# Mutating an antibody Fv against an anti-sigma-factor antagonist

The target was an anti-sigma-factor antagonist from Alphaproteobacteria.

Target sequence: MKYRFDERGDTLYVNVSDVLTFEDHEVFNPVIQEIEDGPAANVVVDLQELKTVDSAGIGLLLLANDRAKKKGKSFKISNLQGHVAVVAELFKFDQLVDVIN

Starting Fv, with heavy (H:) and light (L:) chains each numbered sequentially: VH: QVQLVQSGAEVKKPGASVKVSCKASGYTFTDYAIHWVRQAPGQGLEWMGYIIPKSGKTKYAQNFQDRVTMTRDTSISTAYMELSRLRSDDTAVYYCARNGKYYYEEGFGYWGQGTTVTVSS VL: DIVMSQSPSSLSASVGDRVTITCKSSQSITLYSGAPPLLAWYQQKPGKSPKLLIYWNSIRASGVPDRFSGSGSGTDFTLTISSLQPEDFATYYCQQTISPYTFGQGTKLEIK

Folding the sequences together gives this model.
Amino acid sequence: MKYRFDERGDTLYVNVSDVLTFEDHEVFNPVIQEIEDGPAANVVVDLQELKTVDSAGIGLLLLANDRAKKKGKSFKISNLQGHVAVVAELFKFDQLVDVIN
Amino acid sequence: QVQLVQSGAEVKKPGASVKVSCKASGYTFTDYAIHWVRQAPGQGLEWMGYIIPKSGKTKYAQNFQDRVTMTRDTSISTAYMELSRLRSDDTAVYYCARNGKYYYEEGFGYWGQGTTVTVSS
Amino acid sequence: DIVMSQSPSSLSASVGDRVTITCKSSQSITLYSGAPPLLAWYQQKPGKSPKLLIYWNSIRASGVPDRFSGSGSGTDFTLTISSLQPEDFATYYCQQTISPYTFGQGTKLEIK
């Protein structure tokens, strides 16, 4: 899993790319930390460049959502596509997290 | 079209080692973990560990940690499981397996045909 | 390790019956609130490799008939066969898929 941050005003954009799987728990920790403890009031995790995700990867995105919400931040997922969109639909991800296009 | 083809049956004496092969075809070998599962006669399924073919990283079940080695050769799309210091209770069918048709199908959707290992004096 | 306990150990049923098999985990197998339980179900016939039926507790694997369904929450899970067919005679296993990937001990389904 690869990531980069782009902060614009009060919004943190997190671009997540490559794969997000059970192997990425430790690599994802800095993303959780910045979402939780960073200065931005709004978080958008952009999945446009994400090729695949498994159940652990979905769990990490749900953890990020929970941590943002516990700090009173807005949290959204953007650009579900390909196999990631299929997995998100199986999980009914839009019932758990705010999803935008 | 996905196939996992295992090496043939083995008969071993206590204290020996066995190395079972699992040749993958019909998909990109480095994209999926290979798991190993055994089944003693009349018994249930027992997970032994996995290998990540891309990195060679392994995770072993605690009961096998000191006796099992999992390796792979990416040039021939083949995974290996070696079990050392064999005992009579290691007599089992040994399977390799991977996730289902799609990456997100996280049960073991594809299995090898099994390799019977018999450990006897 | 997470222990998976199945019940019953065996059962007999007739073609057309509704059959349920239960699986209980020793602790939660849901990684995060709202995620599906990480549970798989397998069918195994004598002399054959296991066949995946269900993953993520409730999602049928490709090609699995609609009569198979999985349900449950917390630590209690159920595989249901809504109308038993002659080809459903087999042993059934649950498995948690967190890590390590432990199996239940199996439930043998016999046709009366």

All structures and binding effects described here were computed, and none was measured.

## Round 1: H:Y104E + L:W56P

H:Tyr104 in CDR-H3 rested against target Val87, while L:Trp56 in CDR-L2 covered target Ser55, Val87, Leu90 and Phe91. With glutamate and proline in their places, the modelled interaction got weaker, and the starting design remained the parent sequence. The variant could not be placed reliably on the target. Stripping aromatic rings from a largely hydrophobic patch probably hurt, although the two mutations were not separated.

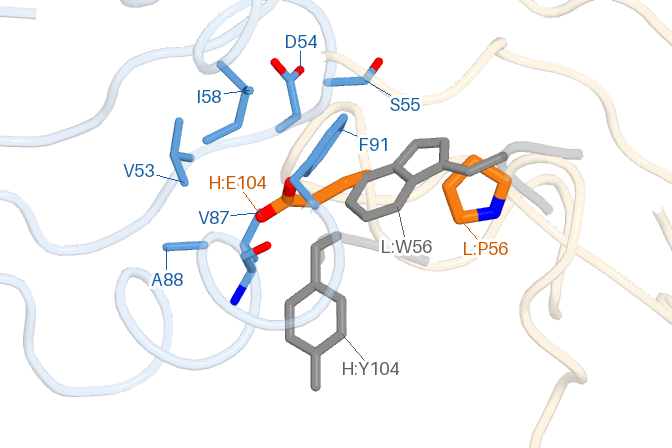
H:Y104E + L:W56P near target Ser55, Val87 and Phe91, with old side chains gray, new ones orange and target residues blue. These views use one predicted model apiece and draw its polar contacts as dashes; the discussion ignores those that don't recur across predictions.

## Round 2: L:L38S

Serine replaced L:Leu38, a CDR-L1 residue that only grazed target Ser55. The modelled interaction weakened, so leucine stayed. No dependable binding geometry emerged, and so faint a contact hardly explained the loss; leucine may have supported the neighbouring loops.

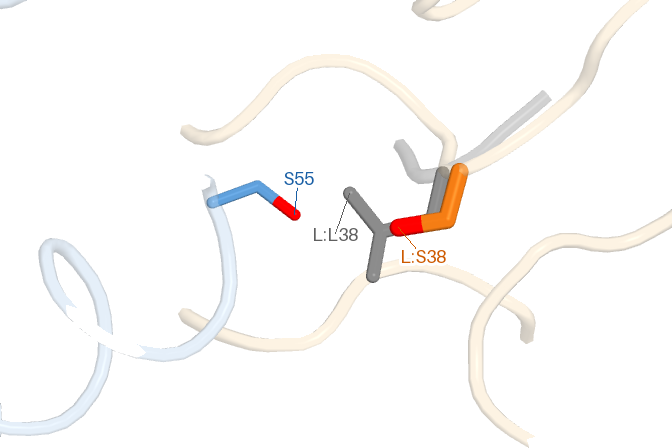
L:L38S beside target Ser55.

## Round 3: H:Y104R

This time H:Tyr104 alone was changed, exchanging its ring against target Val87 for arginine. The result was a weaker modelled interaction, and the mutation was dropped. Its contacts were uncertain, but a flexible, charged side chain was probably a poor partner for valine.

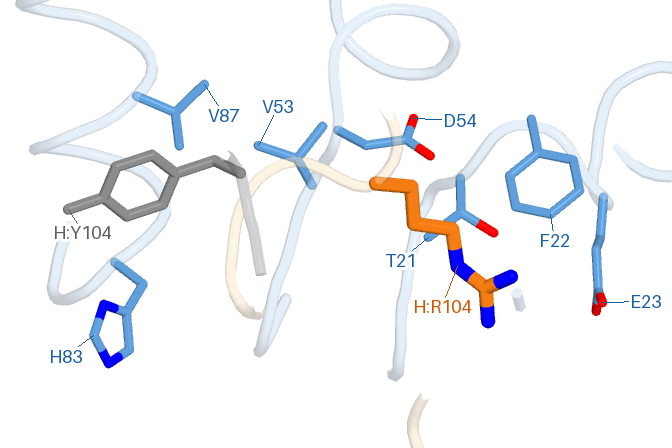
H:Y104R with target Asp54, His83 and Val87 among the surrounding residues.

## Round 4: H:Y104V

Valine offered a small hydrophobic substitute for H:Tyr104 next to target Val87. The modelled interaction was weaker than that of the parent sequence, which was retained. No convincing complex was predicted, and valine may have been too short to fill the ring's space.

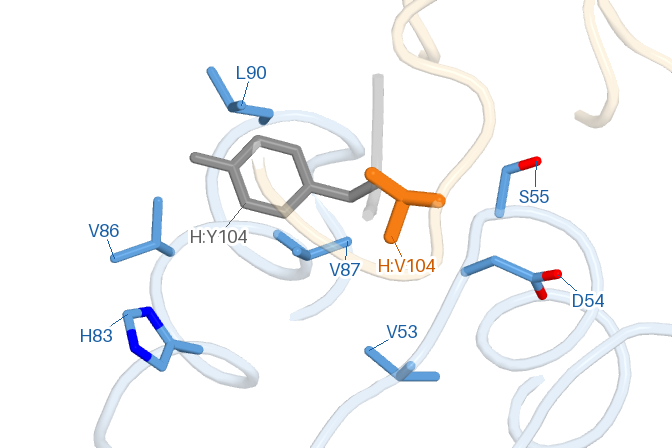
H:Y104V near target His83, Val86 and Val87.

## Round 5: H:E106D

H:Glu106 in CDR-H3 hydrogen-bonded to the backbone and side chain of target Ser55, despite lying against the similarly charged target Asp54. Shortening it to aspartate weakened the modelled interaction, and glutamate was kept. The new arrangement was unresolved. Since the charge was unchanged, the likely problem was insufficient reach for those hydrogen bonds.

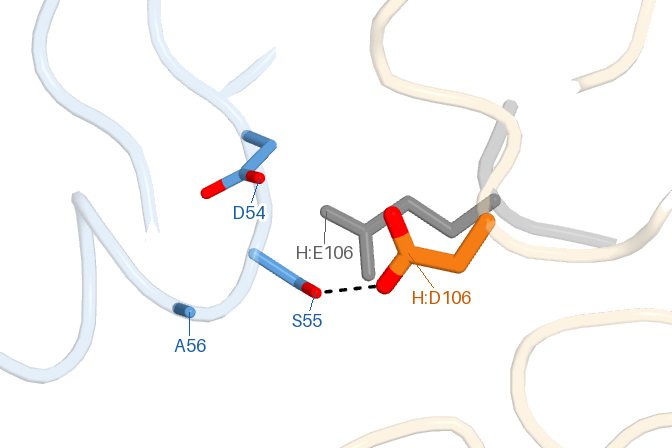
H:E106D beside target Asp54, Ser55 and Ala56.

## Round 6: H:Y104I

Isoleucine, somewhat larger than valine, took the place of H:Tyr104 against target Val87. Again the modelled interaction came out weaker, and tyrosine stayed. Although the variant's placement was unreliable, the series suggested that this site preferred a broad aromatic side chain to charged or branched aliphatic ones.

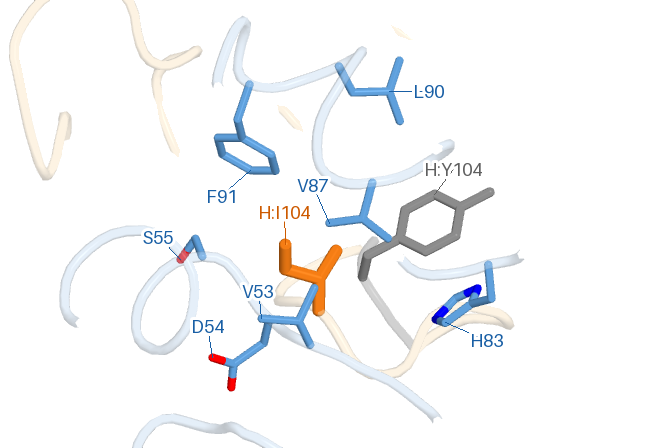
H:Y104I near target His83, Val87 and Leu90.

## Round 7: L:A35G

L:Ala35 in CDR-L1, which brushed target Leu62, became glycine. This gave a weaker modelled interaction and was discarded. No new contacts could be assigned with confidence. Added loop flexibility may have mattered more than the marginal contact.

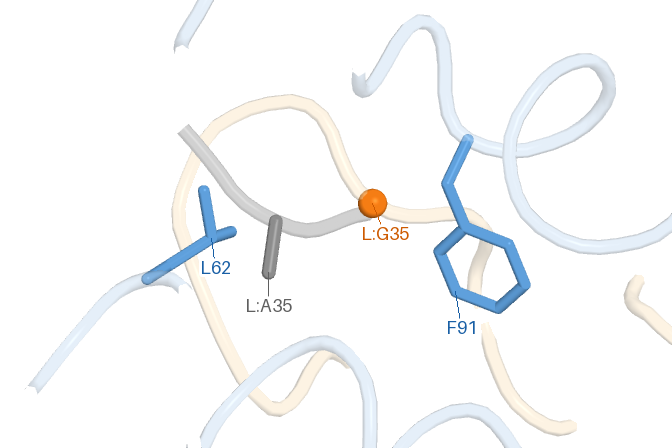
L:A35G with target Leu62 and Phe91.

## Round 8: L:P36V

The adjacent L:Pro36, lying against target Phe91, was mutated to valine. The modelled interaction grew weaker, leaving the parent sequence in place. The bound geometry was uncertain, but since valine is also nonpolar, proline's ring shape or backbone restraint probably counted.

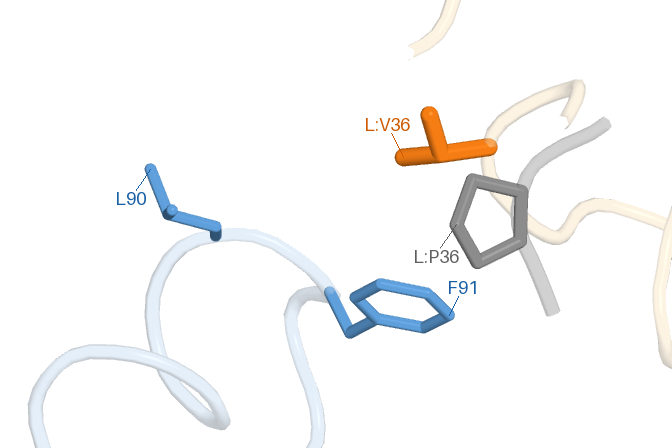
L:P36V beside target Leu90 and Phe91.

## Round 9: H:S55R + L:L31Q

H:Ser55 in CDR-H2 had no consistent target contact, and L:Leu31 in CDR-L1 leaned on target Ala56. Changing them to arginine and glutamine made the modelled interaction stronger, and both entered the parent sequence.

L:Gln31 hydrogen-bonded to the backbone and side chain of target Ser55, whereas H:Arg55 only skimmed target Glu23 and Val27. Elsewhere, H:Tyr103 reached target Val19, L:Pro36 reached target Leu90, and L:Trp56 lost contact with target Ser55. The amide's hydrogen bonds offered a plausible explanation, though this round could not apportion the gain.

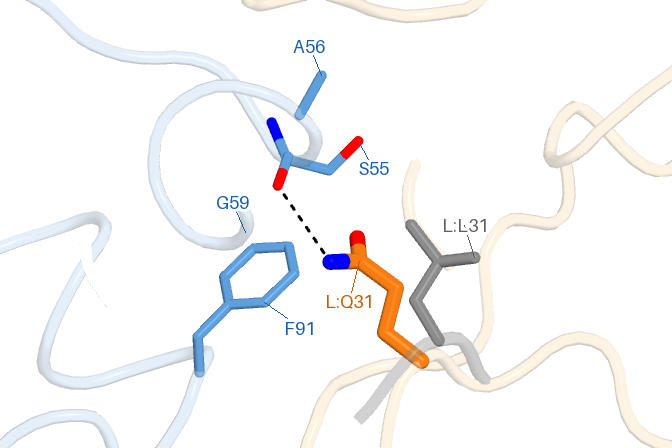
L:L31Q near target Ser55, Ala56, Gly59 and Phe91.

## Round 10: H:Y103G

H:Tyr103 in CDR-H3 lay across the target loop residues Val19, Thr21 and Thr52. Cutting it back to glycine made the modelled interaction much weaker, and the mutation was not kept. No trustworthy placement was found, probably because nothing in this parent sequence compensated for the lost ring.

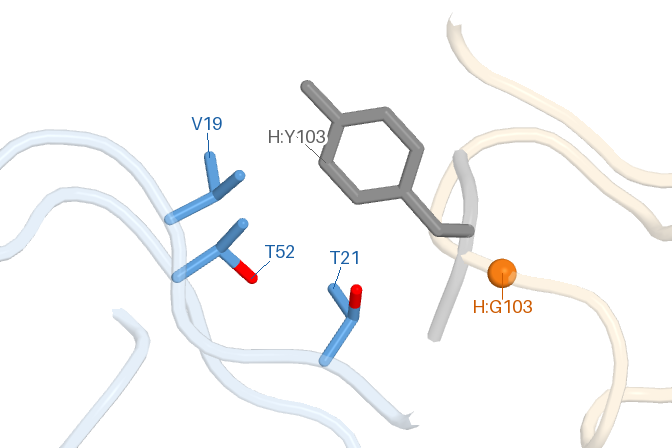
H:Y103G with target Val19, Thr21 and Thr52.

## Round 11: L:P36R

Arginine replaced L:Pro36, which now touched both Leu90 and Phe91 of the target. A far weaker modelled interaction followed, so proline remained. The complex was poorly defined. Like valine, arginine removed the backbone restraint, and it presumably also brought an unwelcome charge to a hydrophobic surface.

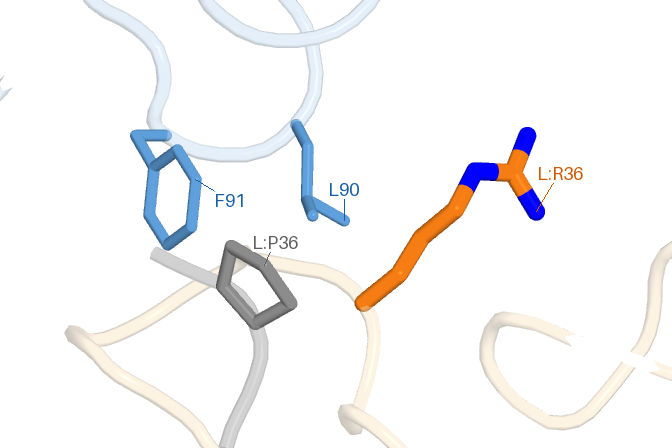
L:P36R beside target Leu90 and Phe91.

## Round 12: H:I52S + L:G34E

H:Ile52 in CDR-H2 sat against target Phe22 and Glu23, while L:Gly34 in CDR-L1 lightly met target Leu90 and Lys92. With serine and glutamate there, the modelled interaction was essentially unchanged, and neither was adopted.

H:Ser52 hydrogen-bonded to target Glu23, and L:Glu34 only grazed target Phe91 and Lys92. H:Lys54 gained a salt bridge to target Asp18, H:Tyr103 traded target Val19 for Asp54, and L:Pro36 lost target Leu90. Polar gains seemed to offset lost nonpolar packing.

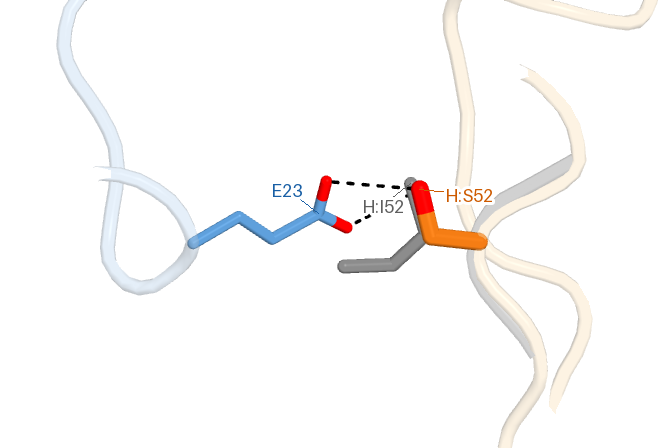
H:I52S beside target Glu23.

## Round 13: H:Y32R

H:Tyr32 in CDR-H1, in marginal contact with target Glu23, became arginine. The modelled interaction got much stronger, and this variant became the parent sequence. Yet arginine also only brushed that glutamate, and H:Ile52 lost contact with target Phe22. Attraction between opposite charges may have helped, but the contacts did not explain the size of the gain.

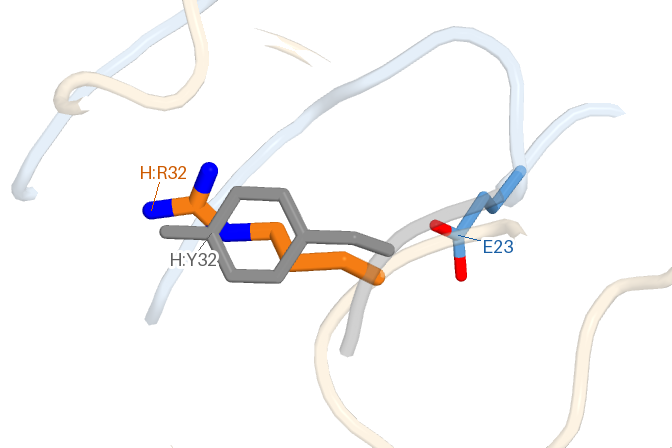
H:Y32R beside target Glu23.

## Round 14: H:Y103G

Glycine again replaced H:Tyr103, which still covered target Val19, Thr21 and Thr52. This time the modelled interaction strengthened, and the mutation was carried forward.

H:Gly103 made only glancing contact with target Asp54. However, H:Arg32 gained a hydrogen bond to target Thr21 and a salt bridge to target Glu23, against which H:Ala33 also settled. Lost were the salt bridge from H:Lys57 to target Glu26, the contact of H:Tyr104 with target Val87, and the bond from L:Gln31 to the side chain of target Ser55.

Only H:Y32R distinguished this parent sequence from that of round 10. Removing the bulky ring probably let arginine engage the target loop, a compensation unavailable earlier.

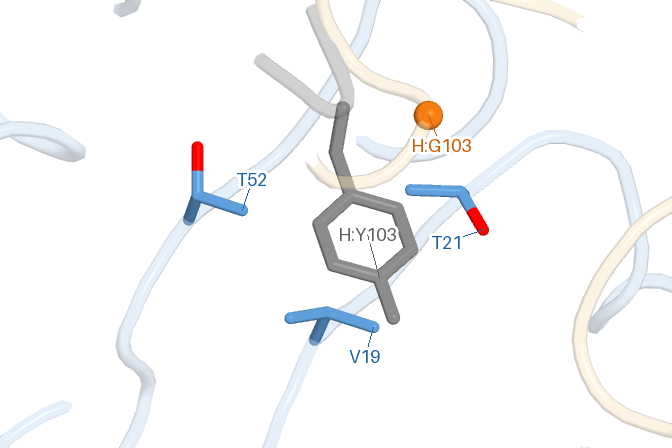
H:Y103G near target Val19, Thr21 and Thr52.

## Round 15: L:Q31L

L:Gln31, which touched target Ser55 and hydrogen-bonded to its backbone, reverted to leucine. The modelled interaction became much weaker, so glutamine was retained. Leucine still touched that serine but could not supply the bond. H:Arg32 also lost its bonds to target Thr21 and Glu23, and H:Ala33 lost its contact with the latter. The glutamine thus appeared to help position the whole Fv.

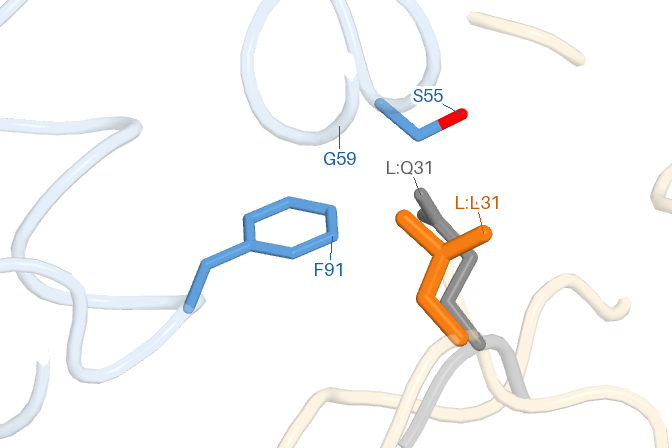
L:Q31L near target Ser55, Gly59 and Phe91.

## Round 16: L:Q31L + L:Y32F

The same reversion beside target Ser55 was paired with phenylalanine at L:Tyr32. That CDR-L1 tyrosine nestled against target Leu62, Phe91 and Leu96 and hydrogen-bonded to the backbone of target Phe91. The pair left the modelled interaction far weaker and was rejected. No reliable complex remained to inspect. Both mutations removed hydrogen-bonding groups, but the reversion alone had been very costly, so the value of the tyrosine hydroxyl remained unknown.

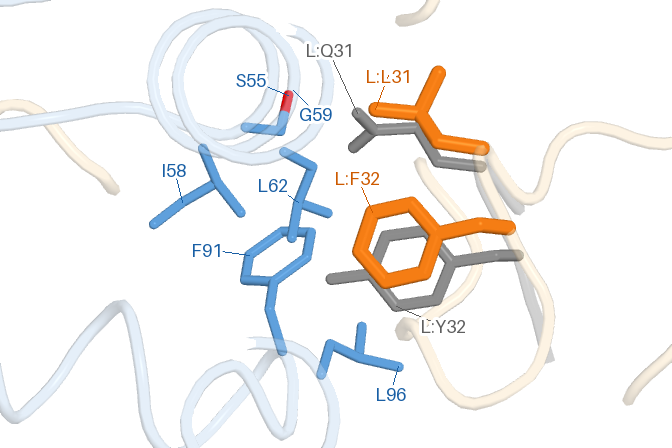
L:Q31L + L:Y32F among target Ser55, Leu62, Phe91 and Leu96.

## The final design: H:Y32R + H:S55R + H:Y103G + L:L31Q

The best design came from round 14. Its interface was confidently predicted, and its modelled interaction was much stronger than that of the starting Fv.

Final sequence: VH: QVQLVQSGAEVKKPGASVKVSCKASGYTFTDRAIHWVRQAPGQGLEWMGYIIPKRGKTKYAQNFQDRVTMTRDTSISTAYMELSRLRSDDTAVYYCARNGKYGYEEGFGYWGQGTTVTVSS VL: DIVMSQSPSSLSASVGDRVTITCKSSQSITQYSGAPPLLAWYQQKPGKSPKLLIYWNSIRASGVPDRFSGSGSGTDFTLTISSLQPEDFATYYCQQTISPYTFGQGTKLEIK

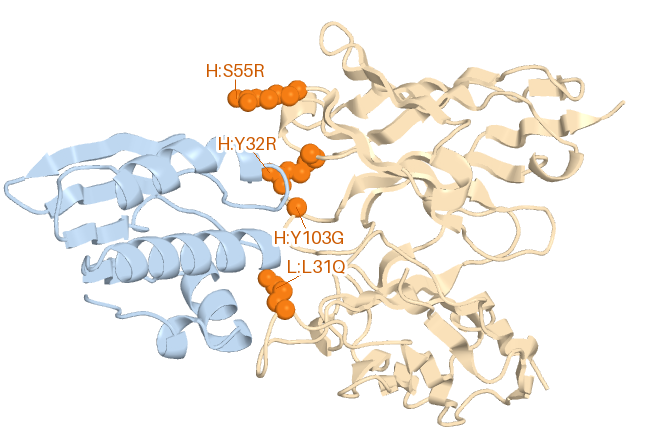
The final complex, with the target pale blue, the binder pale orange and side chains that differ from the start as orange spheres.

## What the predictions favored

At the target loop bearing Thr21, Phe22 and Glu23, the predictions favored a positively charged hydrogen-bond donor, H:Arg32. Glycine at H:103 helped only once that arginine was present. In the final model, H:Ala33, H:Tyr50 and H:Ile52 gathered around target Phe22, and the H:Ala33 backbone bonded to target Glu23.

At target Ser55, they favored polar side chains long enough to reach its backbone, namely H:Glu106 and L:Gln31.

On the target's hydrophobic helical surface, they favored rings and nonpolar support. L:Tyr32, L:Pro36, L:Leu38 and L:Trp56 surrounded target Phe91, with the tryptophan extending over target Val87 and Leu90, and L:Ile59 also meeting the latter. Tyrosine was the preferred residue tried at H:104 and finished against target Thr52 and His83.

The predictions argued against shortening H:Glu106, returning L:Gln31 to leucine, trimming L:Ala35 or L:Leu38, and replacing L:Pro36 or H:Tyr104 with charged or branched side chains.